# Reading mutations in a nanobody against a Bacillus CYTH domain-containing protein

The target is a CYTH domain-containing protein from Bacillus.

Target sequence: MLKKEKYEIKFFLKLHRVLNEKFELNCEIIEEFDIKLKDVDETYIQFIDTNNRDMYTQGLILRNRIKREENTCELTYKKRYEIVKDDIQGALEKAKEDGFVVDKNEFNVEIDWGLTNKILNIVYKPDKQPQLSGLELPSVETLREMFFNNGPQIFFDSGKEIINHSVVYVPVFSRKFKGTFKNKEINLEIWSMAECKEPIVEISLEKFKSDEKDEANQYYNELKELLSTKVNEGWILKGKFSKTDWVMKKCK

Starting nanobody, numbered sequentially rather than by an antibody scheme: QVQLVESGGGLVQAGGSLRLSCTASGRTLSDFTMAWFRQAPGKEREFLATVKSIGGKKYYMDSVKGRFTISRDKGKNTVYLQMDSLKPEDTAVYYCTALIFTPEPTDYWGQGTQVTVSS

Modelled complex:
Amino acid sequence: MLKKEKYEIKFFLKLHRVLNEKFELNCEIIEEFDIKLKDVDETYIQFIDTNNRDMYTQGLILRNRIKREENTCELTYKKRYEIVKDDIQGALEKAKEDGFVVDKNEFNVEIDWGLTNKILNIVYKPDKQPQLSGLELPSVETLREMFFNNGPQIFFDSGKEIINHSVVYVPVFSRKFKGTFKNKEINLEIWSMAECKEPIVEISLEKFKSDEKDEANQYYNELKELLSTKVNEGWILKGKFSKTDWVMKKCK
Amino acid sequence: QVQLVESGGGLVQAGGSLRLSCTASGRTLSDFTMAWFRQAPGKEREFLATVKSIGGKKYYMDSVKGRFTISRDKGKNTVYLQMDSLKPEDTAVYYCTALIFTPEPTDYWGQGTQVTVSS
Repeated sequence: MLKKEKYEIKFFLKLHRVLNEKFELNCEIIEEFDIKLKDVDETYIQFIDTNNRDMYTQGLILRNRIKREENTCELTYKKRYEIVKDDIQGALEKAKEDGFVVDKNEFNVEIDWGLTNKILNIVYKPDKQPQLSGLELPSVETLREMFFNNGPQIFFDSGKEIINHSVVYVPVFSRKFKGTFKNKEINLEIWSMAECKEPIVEISLEKFKSDEKDEANQYYNELKELLSTKVNEGWILKGKFSKTDWVMKKCK
Repeated sequence: QVQLVESGGGLVQAGGSLRLSCTASGRTLSDFTMAWFRQAPGKEREFLATVKSIGGKKYYMDSVKGRFTISRDKGKNTVYLQMDSLKPEDTAVYYCTALIFTPEPTDYWGQGTQVTVSS
């Protein structure tokens, strides 16, 4: 029995309902969630993968998040498994078949709880992150070395060849705002890329622990109801969406 | 569109102190996250410290933490780097930077001011 999984509730929002013409949060969403505009967290996000998305199509995500004002980065390694009909155990068995040993403290297990689907993530973040040398975002050559040298070998079992053919996808600029829904912290995150006409907007709740699943379900239903009943047909963007998919398909 | 001018560099003996200043023309520095960098001869440019535009939170590289202090004076439109307990290895050109947080960041840099620490 896995007792360390965390649940993260996520919804994508209709950008024209929650952002103004400058792509800033509008007054309605600021008031609804008591958004703290002065506490924005601004980061840059890089993904590496082949031009054919060979890692992504296998559920692998290699992501570097950069805080320029701190001169720091955070490497994240993910393996994603779709949860079919709430069968978390089935997803865990697929992870075990791929060689992930999830009953030890090596990996975190996170469940993304979206509008239409749930994703089980096997997550690794190095305890000691590599040091950045300057203001420029790492090159693809540097990123390949950073990811290869700082992650578990299991993420490279298909060999070094895939990562050696990887490119860096255009950096995402992320603005993350904190707010409140009932007694829980929420995050509003706006992702933009220079080559995209329009950003994407995601609301998420702070993660729920494994023994908080019933509370998470209550918050999921209450937040979904709130977002769905706003005037002009609600704020929820319907459909199956992924921030990583948006980046990998270059806003298409 | 923003010109940054550093001042306050010079020659100082080891153990001494200097206060660097960075002033802007054209724009209010309080609108920017401001940073200090340095570059010694033959070395790569090195991040030292930042002060955020909103909230004023400060970050320092470990090598200067406890010895250097970044601050700003909104009334004078100036950012400072107070450098105490200076060592010969602190000898470098010091740069003031205004950070731009956009999808394609293009930061503003000053021309730099020389600091020389004699042993």

All structures and binding effects here are computed, and none is measured experimentally.

## Ser53Arg

What does Ser53Arg do in CDR2? Predicted binding is stronger. Serine has no lasting contact with the target, whereas arginine forms a salt bridge with target Glu42, probably because it combines reach with a complementary charge. This variant becomes the reference, the design to beat.

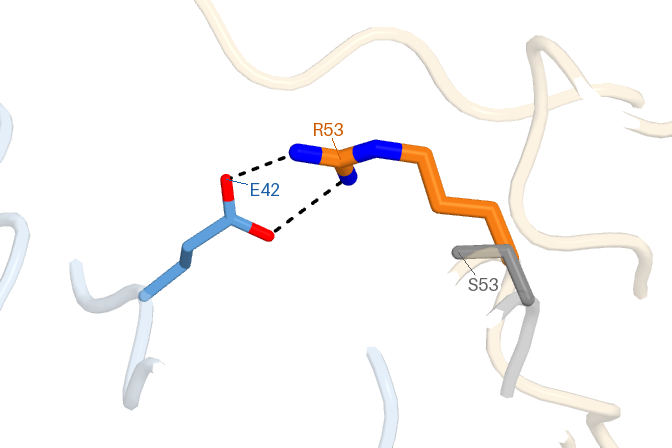
Ser53Arg beside target Glu42, with the old side chain gray, the new one orange and target residues blue. Each close-up shows one of several predicted models, with close polar atoms joined by dashes; only those that persist from model to model count as bonds in the text.

## Tyr59Asn and Asp107Leu

What if Tyr59Asn in CDR2 joins Asp107Leu in CDR3? The variant is a far poorer predicted binder, with no reliable placement on the target. In the reference, Tyr59 rests against target Glu69 and Glu70, and Asp107 pairs with target Arg68. Losing either the ring or the charge could be responsible.

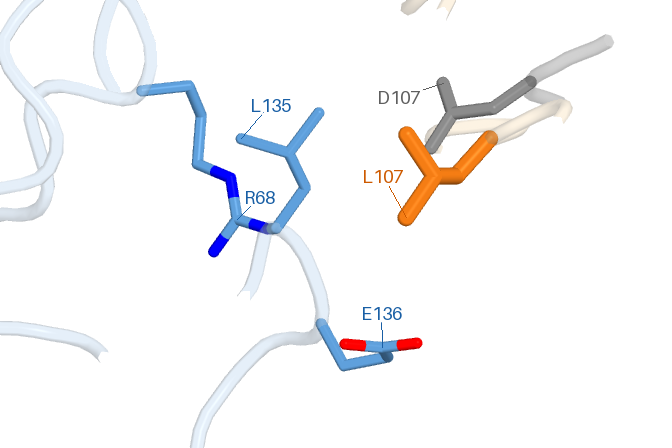
Asp107Leu with target Arg68, Leu135 and Glu136.

## Thr33Val, Lys52Leu, Thr102Asn and Pro103Ala

How do Thr33Val, Lys52Leu, Thr102Asn and Pro103Ala fare, spread across the CDRs? They are expected to reduce affinity sharply, and the binding geometry becomes uncertain. Leucine cannot reproduce Lys52's salt bridge to target Glu69, and alanine offers less surface than Pro103 to target Phe173, Met193 and Ala194. Both are plausible costs, but neither is isolated.

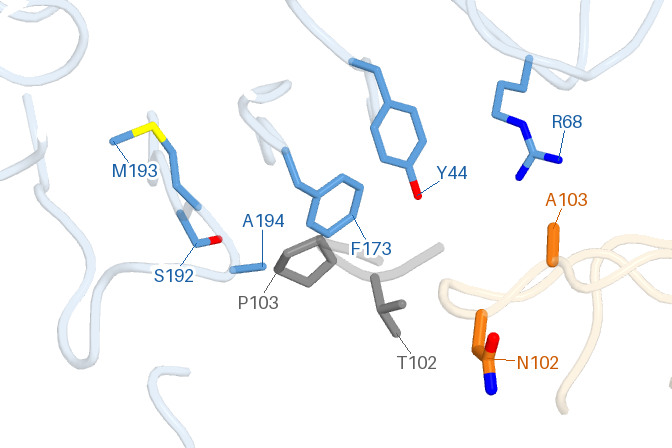
Pro103Ala and Thr102Asn, overlaid on the earlier pose, near target Tyr44, Phe173 and Met193.

## Thr33Asp, Leu99Gln, Phe101Leu and Asp107Arg

What follows from Thr33Asp in CDR1 with Leu99Gln, Phe101Leu and Asp107Arg in CDR3? Predicted binding is much weaker. Leu101 keeps phenylalanine's neighbors, but Gln99 gives up packing against target Leu135, and Arg107 loses the salt bridge to target Arg68. Asp33 pairs with that arginine instead, while sitting near the like charge of target Glu42. CDR2 also loses hydrogen bonds to the target backbone, so one new salt bridge appears insufficient compensation.

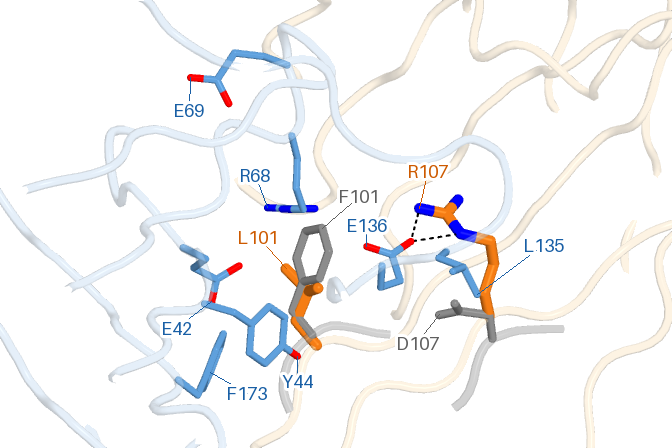
Phe101Leu and Asp107Arg with target Tyr44, Arg68, Leu135 and Phe173.

## Thr102Phe

And Thr102Phe alone, in CDR3? This is a poorer predicted binder. The ring settles against target Phe173, Ser192, Met193 and Ala194, and the backbone hydrogen bond to target Tyr44 passes from binder residue 102 to Phe101. Meanwhile, Pro103 loses target Phe173 and Met193, and Glu104 loses target Ala194. The ring seems to displace useful packing rather than add to it.

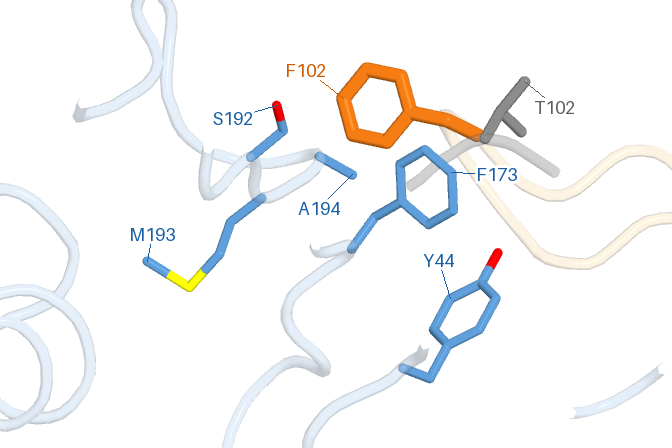
Thr102Phe with target Tyr44, Phe173, Ser192, Met193 and Ala194.

## Tyr59Ala, Ile100Thr, Phe101Tyr and Pro103Asp

Where does Tyr59Ala lead alongside Ile100Thr, Phe101Tyr and Pro103Asp in CDR3? Predicted affinity falls steeply, and no dependable complex emerges. Ile100 only grazes the target in the reference, but Tyr59, Phe101 and Pro103 all pack against it. Removing the Tyr59 ring, or putting a charge on Pro103's largely nonpolar patch, could each be costly.

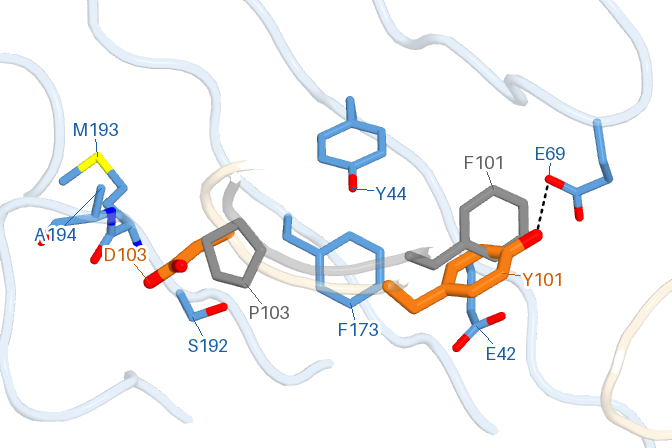
Phe101Tyr and Pro103Asp with target Glu42, Tyr44, Phe173 and Met193.

## Tyr59Glu

What about Tyr59Glu by itself in CDR2? It is expected to reduce affinity greatly. Tyrosine's packing against target Glu69 and Glu70 disappears, and the new carboxylate lies near Glu70. Lost packing and charge repulsion probably both contribute. This single mutation shows that the position matters, making it a suspect in the earlier combinations too.

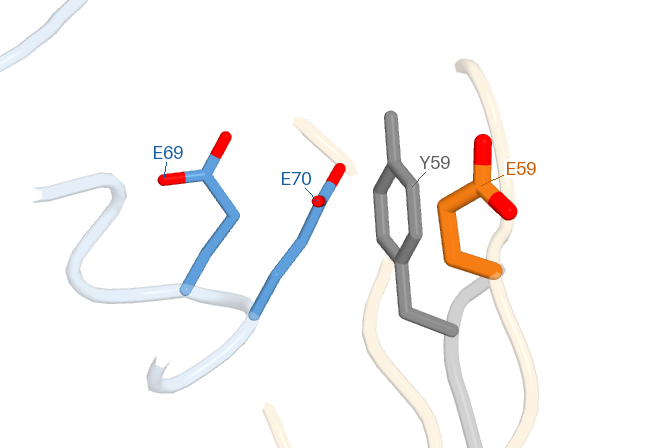
Tyr59Glu beside target Glu69 and Glu70.

## Leu99Phe and Thr102Tyr

How does CDR3 respond to Leu99Phe with Thr102Tyr? Predicted binding is far weaker. Residue 99 leaves target Leu135 for target Arg68 and Glu69. Tyr102 meets target Phe173, while Pro103 loses its hold on target Phe173, Met193 and Ala194. This resembles the displacement seen with Thr102Phe, although either mutation may contribute.

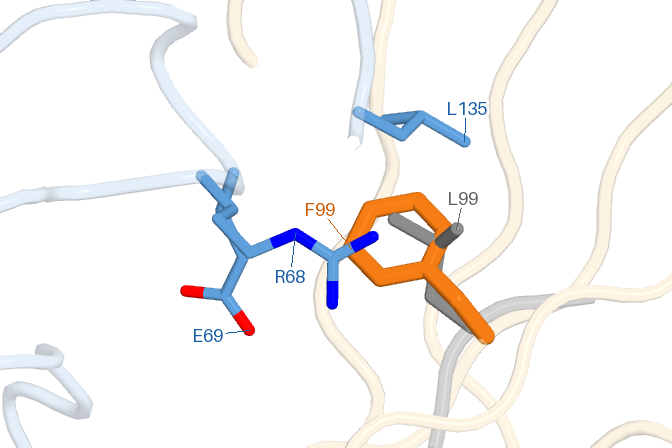
Leu99Phe with target Arg68, Glu69 and Leu135.

## Leu99Met and Thr102Ser

What happens with Leu99Met and Thr102Ser at the same positions? The result is a much better predicted binder. Met99 still packs against target Leu135, and Ser102 keeps the backbone hydrogen bond to target Tyr44. Binder Phe37 now also meets target Gly134, and Ile54 meets target Val40, though that contact appears in poorer variants too.

The contacts hardly explain so large a gain. A flexible methionine and a smaller serine may let the loop seat more comfortably. Both carry forward into the new reference.

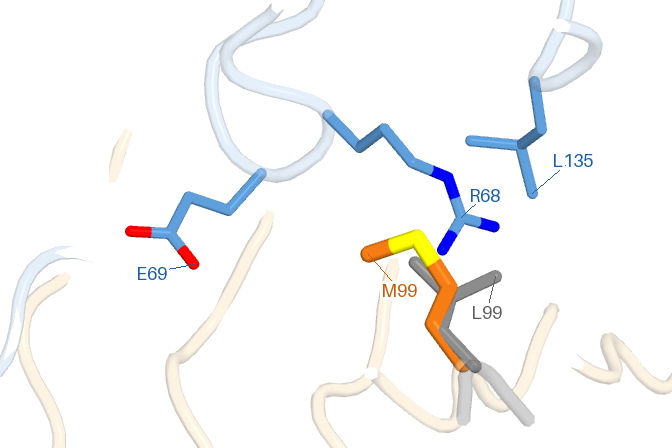
Leu99Met with target Arg68, Glu69 and Leu135.

## Leu29Ile, Ile54Thr, Gly55Asn and Ser102Gly

What comes of Leu29Ile in CDR1, Ile54Thr and Gly55Asn in CDR2, and Ser102Gly in CDR3? Together they are expected to enhance affinity. Thr54 retains packing against target Lys38 and Val40 and adds a hydrogen bond to the Lys38 backbone. Asn55 lies against Lys38, which glycine only brushed, and hydrogen-bonds to target Asp39. Gly102 preserves the backbone bond to target Tyr44, and residue 29 still has no persistent contact.

The new polar contacts are a plausible explanation, though no mutation is tested alone. This variant becomes the reference.

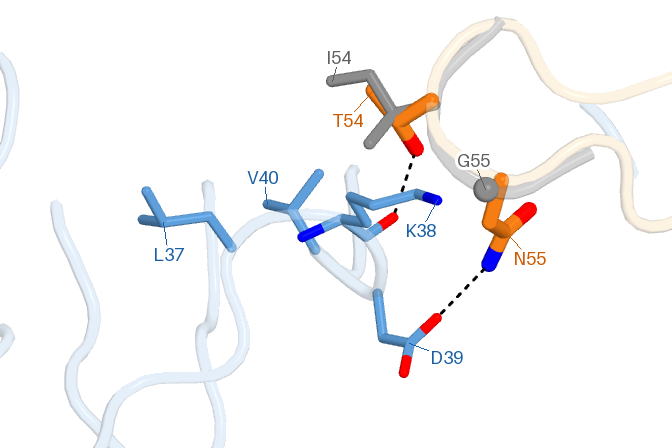
Ile54Thr and Gly55Asn with target Lys38, Asp39 and Val40.

## Lys52Ser, Asn55Gly, Gly102Pro and Asp107Tyr

How do Lys52Ser and Asn55Gly in CDR2 combine with Gly102Pro and Asp107Tyr in CDR3? Predicted binding weakens drastically, leaving no trustworthy arrangement. The mutations remove the charges pairing Lys52 with target Glu42 and Glu69, and Asp107 with target Arg68, as well as the side chain bonded to target Asp39. Proline also lacks a backbone NH, which could disturb the bond to target Tyr44.

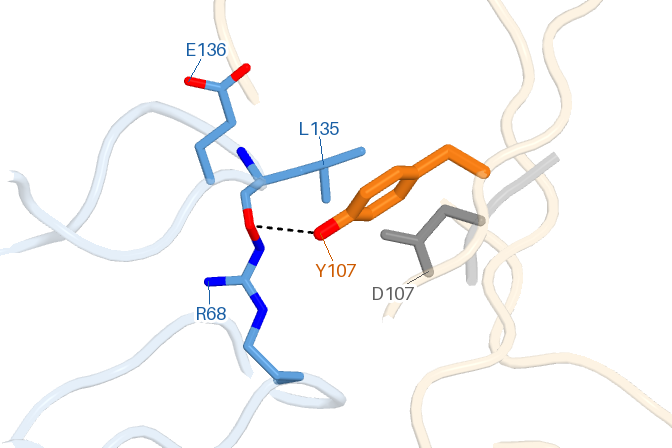
Asp107Tyr with target Arg68, Leu135 and Glu136.

## Thr54Glu, Ile100Leu, Pro103Thr and Asp107Glu

What is the effect of Thr54Glu in CDR2 with Ile100Leu, Pro103Thr and Asp107Glu in CDR3? The variant is a markedly poorer predicted binder. Glu54 loses the hydrogen bond to target Lys38 and brings negative charge near target Glu42. Leu100 has no stable contact, and Thr103 trades target Phe173 for Ser192. Glu107 keeps its charge yet loses the salt bridge to target Arg68, suggesting that side-chain length matters too.

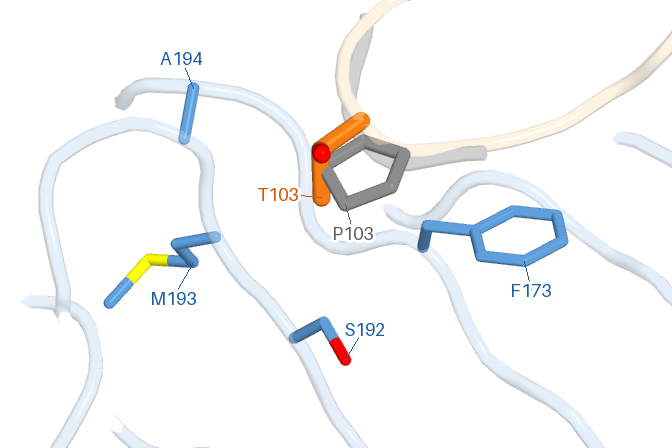
Pro103Thr with target Phe173, Ser192, Met193 and Ala194.

## Met99Glu, Phe101Trp, Gly102Ala and Pro103Gln

What if CDR3 takes Met99Glu, Phe101Trp, Gly102Ala and Pro103Gln? A large drop in affinity is predicted, and the nanobody cannot be positioned with confidence. Met99 and Pro103 contact largely nonpolar surfaces, which polar replacements may suit badly. Tryptophan may also crowd Phe101's place among target Glu42, Tyr44, Arg68 and Phe173. These effects cannot be separated here.

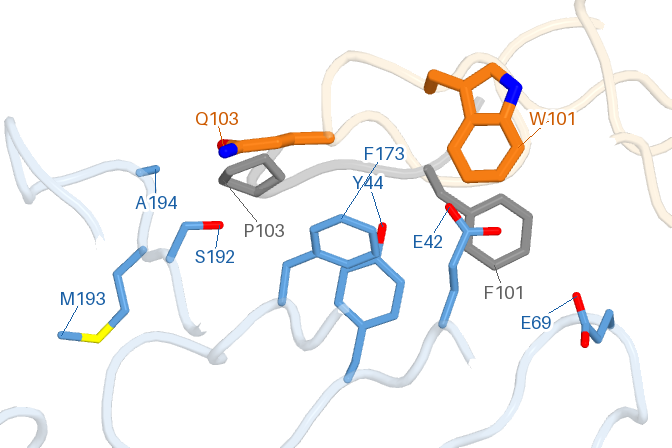
Phe101Trp and Pro103Gln, superimposed on the earlier pose, with target Tyr44, Phe173 and Met193.

## Gly102Met and Asp107Glu

How does Gly102Met pair with Asp107Glu in CDR3? Predicted binding is much weaker, with no convincing binding mode. Methionine adds bulk where the reference uses only its backbone to bond to target Tyr44. Glutamate lengthens the partner of target Arg68, as in the earlier variant that lost this salt bridge. Either could upset the fit.

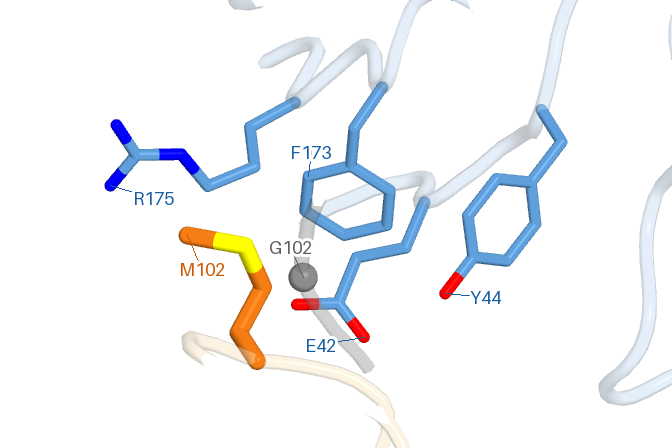
Gly102Met with target Glu42, Tyr44, Phe173 and Arg175.

## Ile100Phe and Pro103Trp

What do Ile100Phe and Pro103Trp bring to CDR3? They are expected to reduce affinity. Phe100, like isoleucine, merely skims target Tyr44 and Arg68. Trp103 keeps only target Ala194 from proline's patch, and binder Glu104 loses its contact with that alanine. Proline's compact shape may matter more than sheer hydrophobic area.

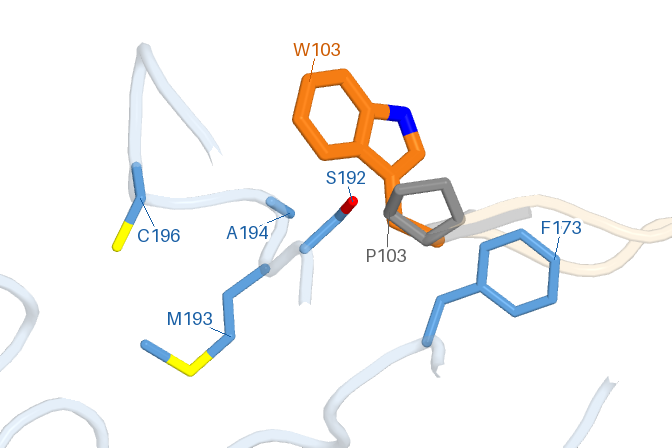
Pro103Trp with target Phe173, Met193 and Ala194.

## Gly102Arg and Pro103Tyr

And Gly102Arg with Pro103Tyr in the same loop? This variant is a poorer predicted binder. Arg102 keeps the backbone bond to target Tyr44 but gains no salt bridge. Tyr103 contacts target Met193 and Ala194 but misses Phe173, and binder Glu104 again loses target Ala194. Met99 newly touches target Arg68, apparently without making up the difference.

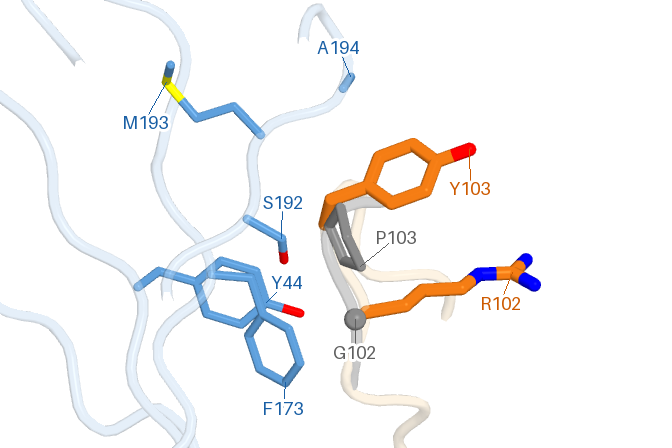
Gly102Arg and Pro103Tyr with target Tyr44, Phe173, Met193 and Ala194.

## The resulting nanobody

The best design carries Leu29Ile, Ser53Arg, Ile54Thr, Gly55Asn, Leu99Met and Thr102Gly. It is a far better predicted binder than the start, with a confidently modelled interface.

Final sequence: QVQLVESGGGLVQAGGSLRLSCTASGRTISDFTMAWFRQAPGKEREFLATVKRTNGKKYYMDSVKGRFTISRDKGKNTVYLQMDSLKPEDTAVYYCTAMIFGPEPTDYWGQGTQVTVSS

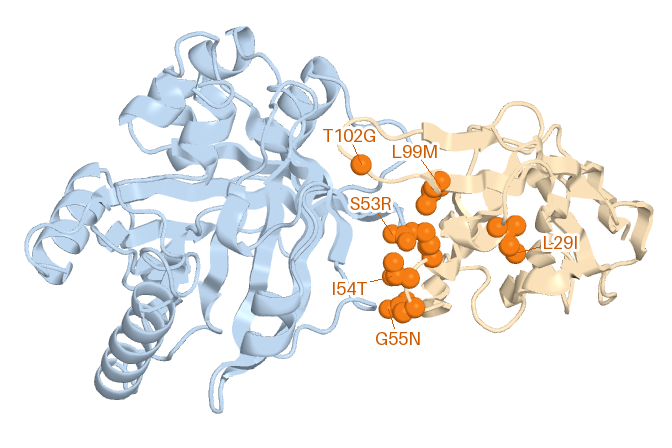
The final complex, with the target pale blue, the binder pale orange and side chains that differ from the start as orange spheres.

## What this target wants

In CDR2, the predictions favor positive charge at Lys52 and Arg53 facing the target's acidic Glu42 and Glu69. Neutral hydrogen-bonding residues suit positions 54 and 55, along the target's Lys38–Val40 loop, and tyrosine suits position 59, against target Glu69 and Glu70.

In CDR3, they favor a flexible nonpolar side chain at 99, which joins framework Phe37 and Trp109 against target Leu135. Phe101 and compact Pro103 cover the surface around target Tyr44 and Phe173. Between them, glycine or serine at 102 keeps the backbone bond to Tyr44, while the short Asp107 pairs with target Arg68.

The predictions disfavor acidic residues near target Glu42 or Glu70, bulk at binder position 102, and replacing Tyr59, Pro103 or Asp107. Only Ser53Arg, Thr102Phe and Tyr59Glu are tested alone, so the other preferences are inferred from combinations and modelled contacts.